# Editing an antibody Fv against a DUF192 protein

A loop glycine, with no side chain to shield its backbone, lay at the heart of the binding site on the target, a DUF192 domain-containing protein from Actinomycetota. All structures and binding effects described here were computed, not measured.

Target sequence: MRDLVSIAAAEVPATRGARRKGLLGRDGIEGAFVIKPCRQVHTVGMKFAIDVAFCDRTGLVVHSATLKPGRLSRLVMRSSLAIEAEAGSFKSWGLAIGDVIEVRS

Starting Fv: VH: EVQLVQSGAEVKKPGSSVKVSCKASGYTFNSYIISWVRQAPGQGLEWMGEIEPKYDTTYYAQKFQGRVTITADESTSTAYMELSSLRSEDTAVYYCARTRSLAYPLDYWGQGTLVTVSS VL: NFMLTQPHSVSESPGKTVTISCTRSSGSIEDTLYQWYQQRPGSAPTTVIYRDTNRPSGVPDRFSGSIDSSSNSASLTISGLKTEDEADYYCQSFDVDLRAVVFGGGTKLTVL

A model of the two together, with the target as the first chain:
């Protein structure tokens, strides 16, 4: 049911400052960046496009999008966390809307 | 091998209820969703609802909300679908099927249970 | 919610290629994944394509799936048609907000 196939190494920021900063200032990222809680993301000031997935409390991916720099995602009311990765990563990992994921640290 | 074996055909009167069983074997029952799909004679497939046995969580198609109850018994690896207030248009073959999750296919199906509703 | 529309029937000769469409009524075809089922008379459906383009073990590679964002549709293509391919075919996706499975209306394939 919950598919625990490891798809990427995940960076989970431990502080409010790291969560607020996100991927700002980076030229890219290896693996995933997890923001919890999170219902909306933006790419203002970012240097690369991202894939973003919004998950509800059960781990179900309820929305996904690719954002170019300088964009604002939709507000996803059901979301409890967001997963960000370099654009194209989700296709490479086989991560899609309707999948159920678990973050392990 | 994975199997889903359903209870036998039933003939019902309008206004009554029917409860169809689906016994699973060959896999870990709690690791998969059980979904219920019906098919009226000569018609297409119609999803009714599903249960996640591990969490005892159910989801129902809007059309059937209030008339369908889906349950599971982990100790017997059996899922049940009960449809109440039967009408003639509920005449159909009722299937159970399993899936890993919403984004995966219904990969194994029961043999189907014909429910006939007639006066 | 959205509907999935399939042609009611299609036909083609043995050895030829047929494509069955599945058009999404609202929202983007790219929002969710698509499964395809084959159903022979008197039998339960079986999966021939899942998650848009994947074939289960045992399904011949003459079955393929594709997505066309411009027409907002998914397609099942069967090449090298055989008489045993004569069946009903259903596309299927899902609505994550309702946590509901959505089937297309089905397509009867006749192999002449």
């Amino acid at each position: 049911m919950r598919d625990l196939v490891s798809i990427a190494a995940a960076e989970v920021p431990a502080t409010r400052g790291a969560r607020r900063k996100g991927l700002l200032g980076r030229d890219g990222i290896e693996g995933a960046f997890v923001i919890k809680p999170c219902r909306q993301v933006h790419t203002v000031g970012m240097k690369f496009a991202i894939d973003v997935a919004f998950c509800d409390r059960t781990g179900l991916v309820v929305h996904s999008a690719t954002l170019k720099p300088g964009r604002l995602s939709r507000l996803v009311m059901r979301s409890s966390l967001a997963i960000e990765a370099e654009a194209g990563s989700f296709k490479s990992w086989g991560l899609a809307i309707g999948d159920v994921i678990e973050v392990r640290s | 091998e994975v199997q889903l074996v359903q209870s036998g055909a039933e003939v019902k009167k309008p206004g009554s209820s029917v409860k169809v069983s689906c016994k699973a074997s060959g896999y870990t029952f709690n690791s998969y969703i059980i979904s219920w799909v019906r098919q009226a004679p000569g018609q297409g497939l119609e999803w009714m609802g599903e249960i996640e046995p591990k969490y005892d969580t159910t989801y129902y198609a809007q059309k059937f909300q209030g008339r369908v109850t889906i349950t599971a018994d982990e100790s017997t690896s059996t899922a049940y679908m009960e449809l109440s207030s039967l009408r003639s248009e509920d005449t159909a073959v009722y299937y159970c099927a399993r899936t890993r999750s919403l984004a995966y296919p219904l990969d194994y199906w029961g043999q189907g249970t014909l429910v006939t509703v007639s006066s | 919610n959205f509907m999935l529309t399939q042609p009611h029937s299609v036909s083609e000769s043995p050895g030829k290629t047929v494509t069955i469409s599945c058009t999404r009524s609202s929202g983007s075809i790219e929002d969710t994944l698509y499964q395809w089922y084959q159903q022979r008379p008197g039998s339960a459906p079986t999966t021939v394509i899942y998650r848009d383009t994947n074939r289960p073990s045992g399904v011949p590679d003459r079955f393929s799936g594709s997505i066309d964002s411009s027409s907002n549709s998914a397609s099942l293509t069967i090449s090298g048609l055989k008489t045993e391919d004569e069946a009903d075919y259903y596309c299927q996706s899902f609505d994550v907000d309702l946590r509901a499975v959505v089937f297309g209306g089905g397509t009867k394939l006749t192999v002449l």

Numbering runs sequentially along each chain, and binder residues are marked VH or VL. In the starting model, VH A103 and VL F94 lay against that glycine, target G98. VL R51 formed a salt bridge with target D99, as did VL D97 with target R78.

## VH E52->L

Against the target, the VH E52->L form was predicted to perform better than the starting Fv. The glutamate in CDR-H2 had no stable partner, whereas leucine rested against target T58. VH Y55 also settled on that threonine, VH R100 reached target L4, and VH S101 hydrogen-bonded to the target G98 backbone. Leucine plausibly suited the threonine's methyl group and spared the interface an unpaired charge. This variant became the working design.

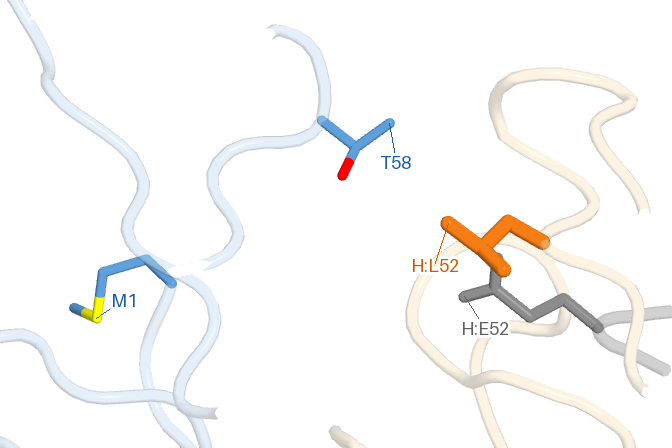
VH E52->L beside target M1 and T58, with the old side chain gray, the new one orange and target residues blue. Only one of the repeated predictions is pictured each time, with dashes for its possible hydrogen bonds; the text goes by what most predictions agree on, which may be fewer bonds.

## VL L33->P

The VL L33->P variant was predicted to bind far worse than the working design and was dropped. The CDR-L1 leucine had leaned on target A96, and with proline no reliable complex emerged. Proline shortens the side chain's reach and constrains the backbone, so it may have distorted the loop.

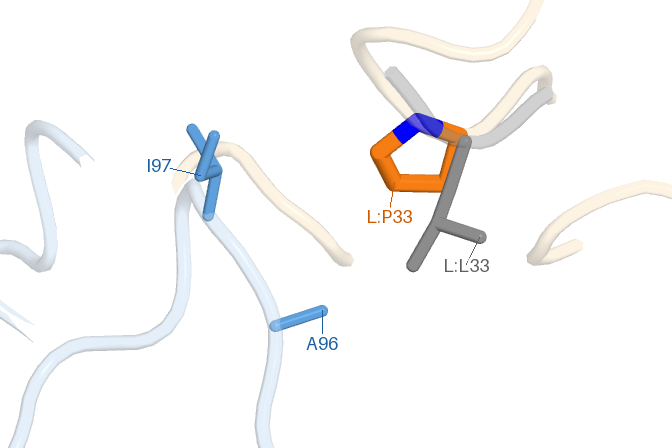
VL L33->P with target A96 and I97.

## VH Y32->K / VL F94->L

In the computational screen, VH Y32->K / VL F94->L was predicted to weaken binding greatly. VH Y32 had only grazed target D3, while VL F94 had covered target I97 and G98. The variant could not be placed with confidence and was discarded. Losing a flat ring over the glycine was a plausible cause, but neither edit was tested alone.

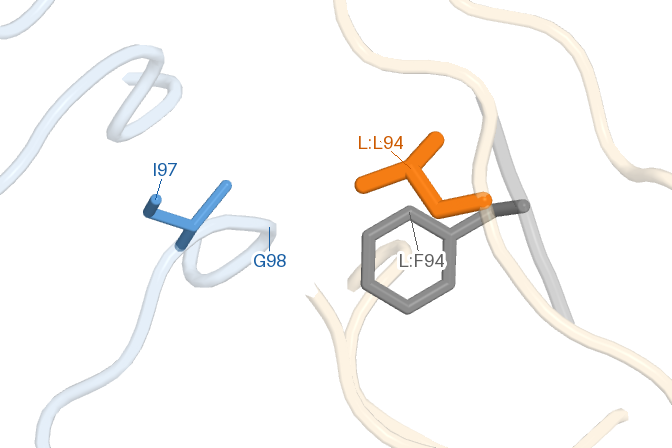
VL F94->L with target I97 and G98.

## VH A103->T / VL R99->Y

Predicted affinity for VH A103->T / VL R99->Y showed a steep decline from the working design. VH A103 had nestled against target G98 and D99, sharing a backbone hydrogen bond with the glycine. VL R99 had formed a salt bridge with target D56, hydrogen-bonded to target T58 and lain along target L60. No credible binding mode remained. Branched threonine may have crowded a tight spot, and tyrosine could not supply arginine's charge. Neither edit was kept.

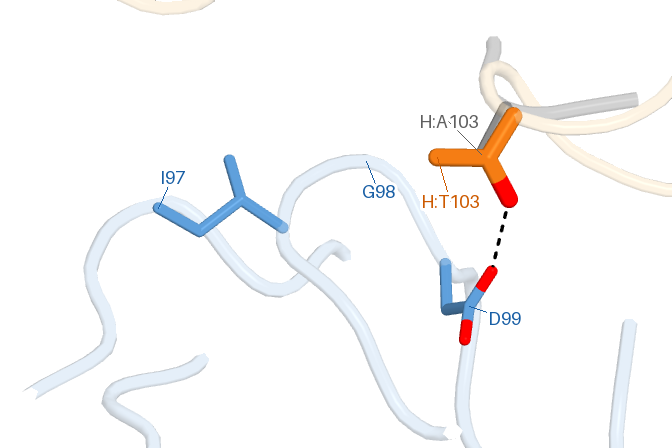
VH A103->T with target I97, G98 and D99.

## VL R99->L

The VL R99->L form was modelled as performing far worse than the working design. It gave no dependable complex and was set aside. This edit isolated the CDR-L3 arginine. Leucine could in principle still meet target L60, but could replace neither the salt bridge to target D56 nor the hydrogen bond to target T58, suggesting that the charged tip mattered.

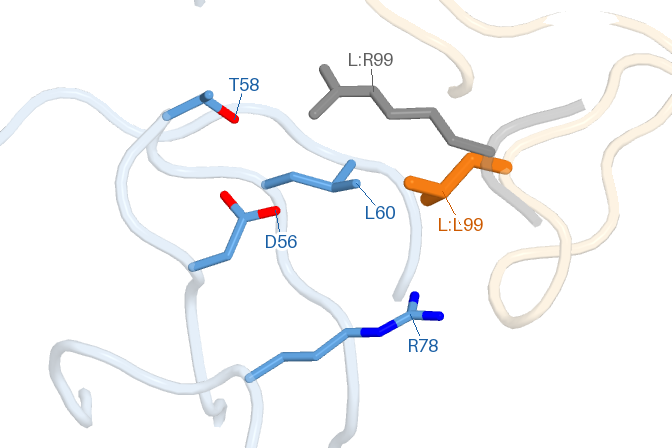
VL R99->L with target D56, T58, L60 and R78.

## VH Y104->R / VL T32->G

The VH Y104->R / VL T32->G variant was expected to bind better, and it became the working design. Tyrosine and arginine alike only brushed target D99, VL position 32 had no lasting contact in either form, and VL L33 lost its contact with target A96. A positive charge near the aspartate may have helped, but the contacts did not explain the gain.

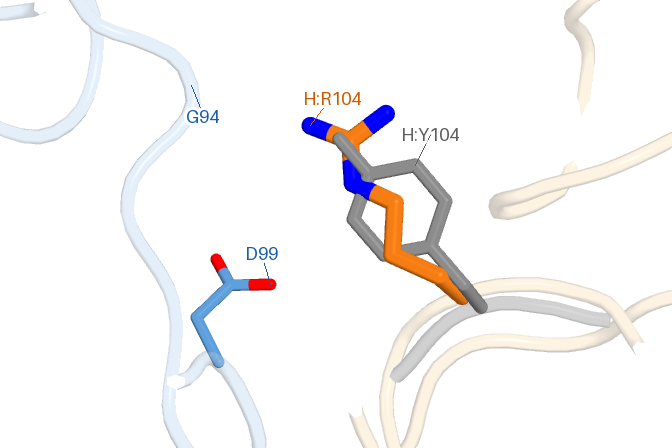
VH Y104->R with target G94 and D99.

## VH R104->Y / VL F94->L

The screen predicted that VH R104->Y / VL F94->L would weaken binding sharply. VH R104 had been only marginally in touch with target D99, whereas VL F94 had sat on target I97 and G98. No trustworthy pose was found, and the working design stood. Both variants carrying VL F94->L had now fared badly, which implicated the ring without isolating it.

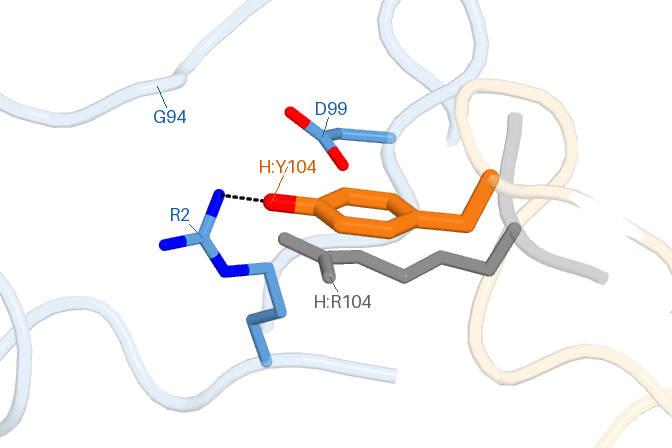
VH R104->Y with target R2, G94 and D99.

## VH R100->L

For VH R100->L, computed affinity declined from the working design. This CDR-H3 arginine had formed a salt bridge with target E102, despite the like charge of target R104 nearby. Leucine lay against target L4 instead, and VH R104 gained salt bridges to target D3 and D99. These apparently did not repay the lost pairing, and the arginine stayed.

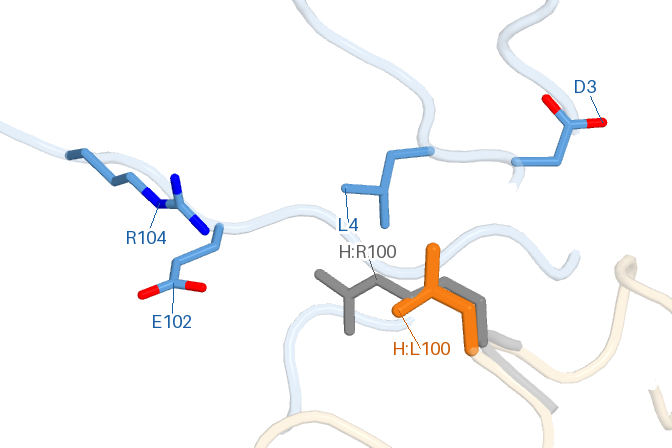
VH R100->L with target D3, L4, E102 and R104.

## VH L52->I / VL G32->T

Against the target, the VH L52->I / VL G32->T form was predicted to perform on a par with the working design. Isoleucine met target T58 as leucine had, and VL position 32 still had no steady partner. Either aliphatic side chain seemed to suit the target threonine. The edits were not carried forward.

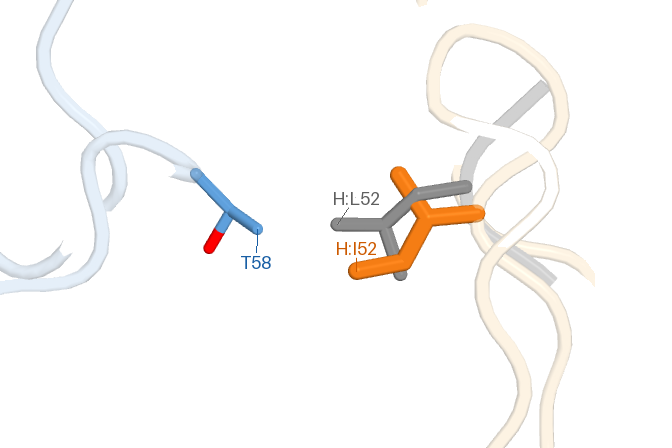
VH L52->I with target T58.

## VH R100->K / VH S101->D

The VH R100->K / VH S101->D variant bound far worse in the prediction and was not retained. Beforehand, VH R100 had paired with target E102, while VH S101 had hydrogen-bonded to the target G98 backbone and touched target D99 and V100. Afterwards no convincing complex was obtained. Aspartate may have been repelled by target D99, although lysine's shorter reach could also have contributed.

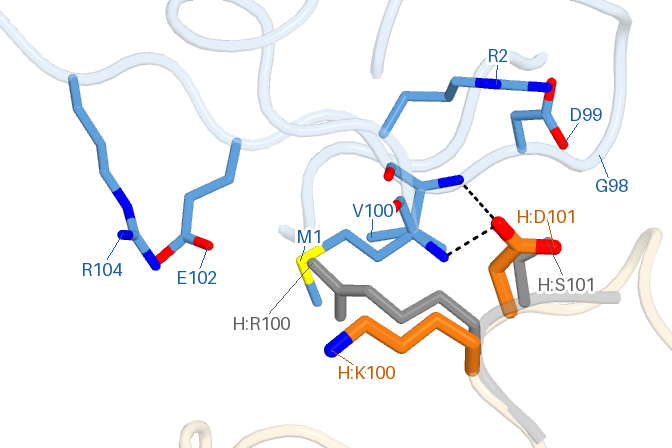
VH R100->K / VH S101->D with target residues including G98, D99, V100 and E102.

## VH L52->R / VH R104->H

In the screen, VH L52->R / VH R104->H was predicted to weaken binding. The pose shifted, and the new arginine merely skimmed target D3, whereas leucine had rested on target T58. Histidine kept only a faint contact with target D99. VL L33 regained target A96, but VH Y55, R100 and S101 lost their respective interactions with target T58, E102 and G98. A long, charged residue at VH position 52 may have displaced the heavy chain. The working design was unchanged.

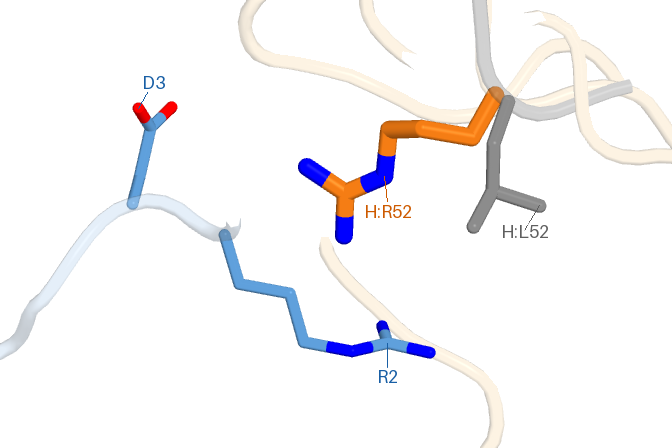
VH L52->R with target R2 and D3, the old binder overlaid on the new pose.

## VH T58->A / VL G32->T

Predicted affinity for VH T58->A / VL G32->T improved over the working design. Neither position held a steady target contact before or after, and VH L102 lost its packing against target G98, so the contacts left the gain unexplained. Both edits entered the working design, returning VL to its starting sequence.

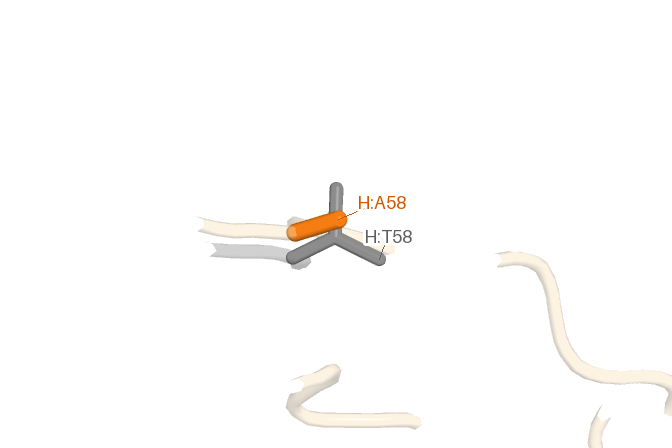
VH T58->A, with no target residue near enough to be drawn.

## VH L52->T / VH R104->Y

The VH L52->T / VH R104->Y form was computed to perform far worse than the working design and was dropped. Threonine gave up target T58 and scarcely reached target M1. VH position 104 traded glancing contacts with target D3 and D99 for similar ones with target R2 and D99. The salt bridge from VH R100 to target E102 disappeared, and VL R51 came near the like-charged target R2. Lost packing and poorer electrostatics probably both contributed.

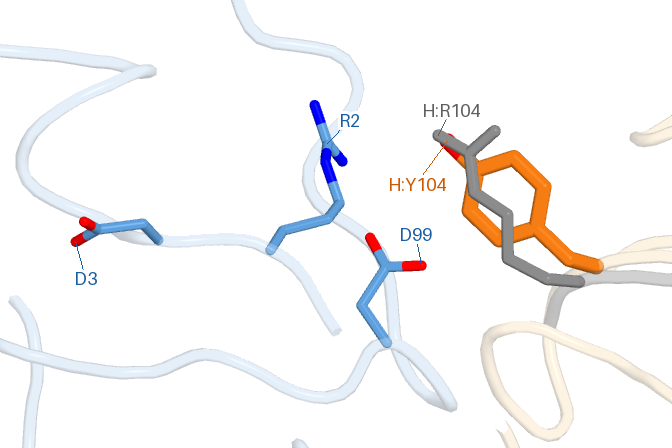
VH R104->Y with target R2, D3 and D99.

## VH L52->T / VL T53->S

The VH L52->T / VL T53->S variant was expected to bind worse. VH position 52 again lost target T58, while VL position 53 had no persistent contact either way. VH Y32 gained a hydrogen bond to target D3 and VL Y50 met target M1, apparently without making up the loss. Threonine seemed too short or too polar to replace leucine, though it was never tested alone. Neither edit was adopted.

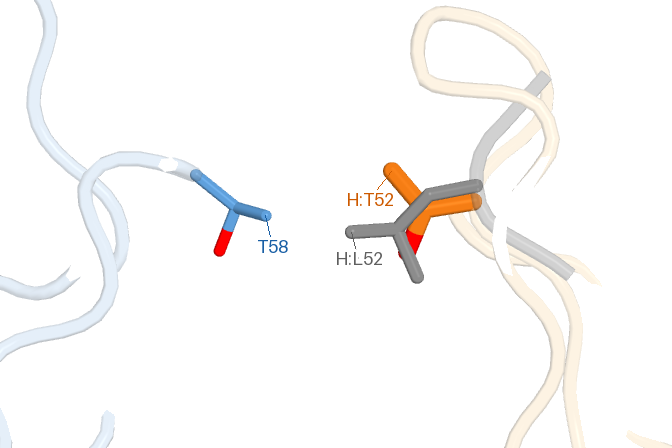
VH L52->T with target T58.

## VH T57->I / VH R100->L

The screen predicted that VH T57->I / VH R100->L would leave binding about unchanged. VH T57 had grazed target R57, and isoleucine grazed target T58 as well. Leucine at VH position 100 lay against target D3, giving up the arginine's contacts with target L4 and E102. VH R100->L alone had been unfavorable earlier, so the isoleucine or the intervening edits may have offset its cost. The working design was retained.

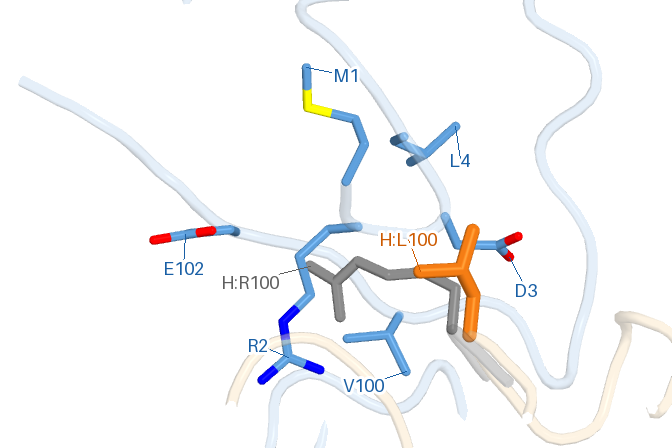
VH R100->L with target residues including D3, L4, V100 and E102.

## The final design

The best design overall carried VH E52->L / VH T58->A / VH Y104->R. It was predicted to bind far better than the starting Fv, with moderate confidence in the modelled interface.

Final Fv: VH: EVQLVQSGAEVKKPGSSVKVSCKASGYTFNSYIISWVRQAPGQGLEWMGEILPKYDTAYYAQKFQGRVTITADESTSTAYMELSSLRSEDTAVYYCARTRSLARPLDYWGQGTLVTVSS VL: NFMLTQPHSVSESPGKTVTISCTRSSGSIEDTLYQWYQQRPGSAPTTVIYRDTNRPSGVPDRFSGSIDSSSNSASLTISGLKTEDEADYYCQSFDVDLRAVVFGGGTKLTVL

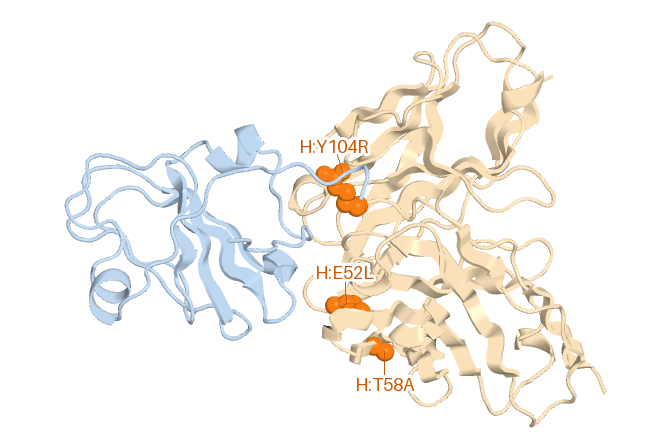
The whole final complex, with the target pale blue, the binder pale orange and side chains that differ from the start as orange spheres.

## What this target wants from a binder

The predictions favored a close fit around target G98. VH S101, L102 and A103 hydrogen-bonded to its backbone, VL F94 covered it, and VL R51 paired with neighboring target D99. Small, uncharged side chains at VH positions 101 and 103 and an aromatic ring at VL position 94 looked preferable, although that evidence came from combined edits.

Around this core, the models favored an aliphatic residue, leucine or probably isoleucine, at VH position 52, joining VH Y55 against target T58. They also favored complementary charges: VL R99 for target D56 most clearly, and VH R100 for target E102 less strictly. VL V96 and D97 engaged target R78 but were never varied. VH A58 and R104 arrived in favorable pairs of edits without a clear contact role.

The predictions argued against proline at VL position 33, loss of the arginine at VL position 99, charged or short polar residues at VH position 52 and, more tentatively, an acidic side chain beside target D99.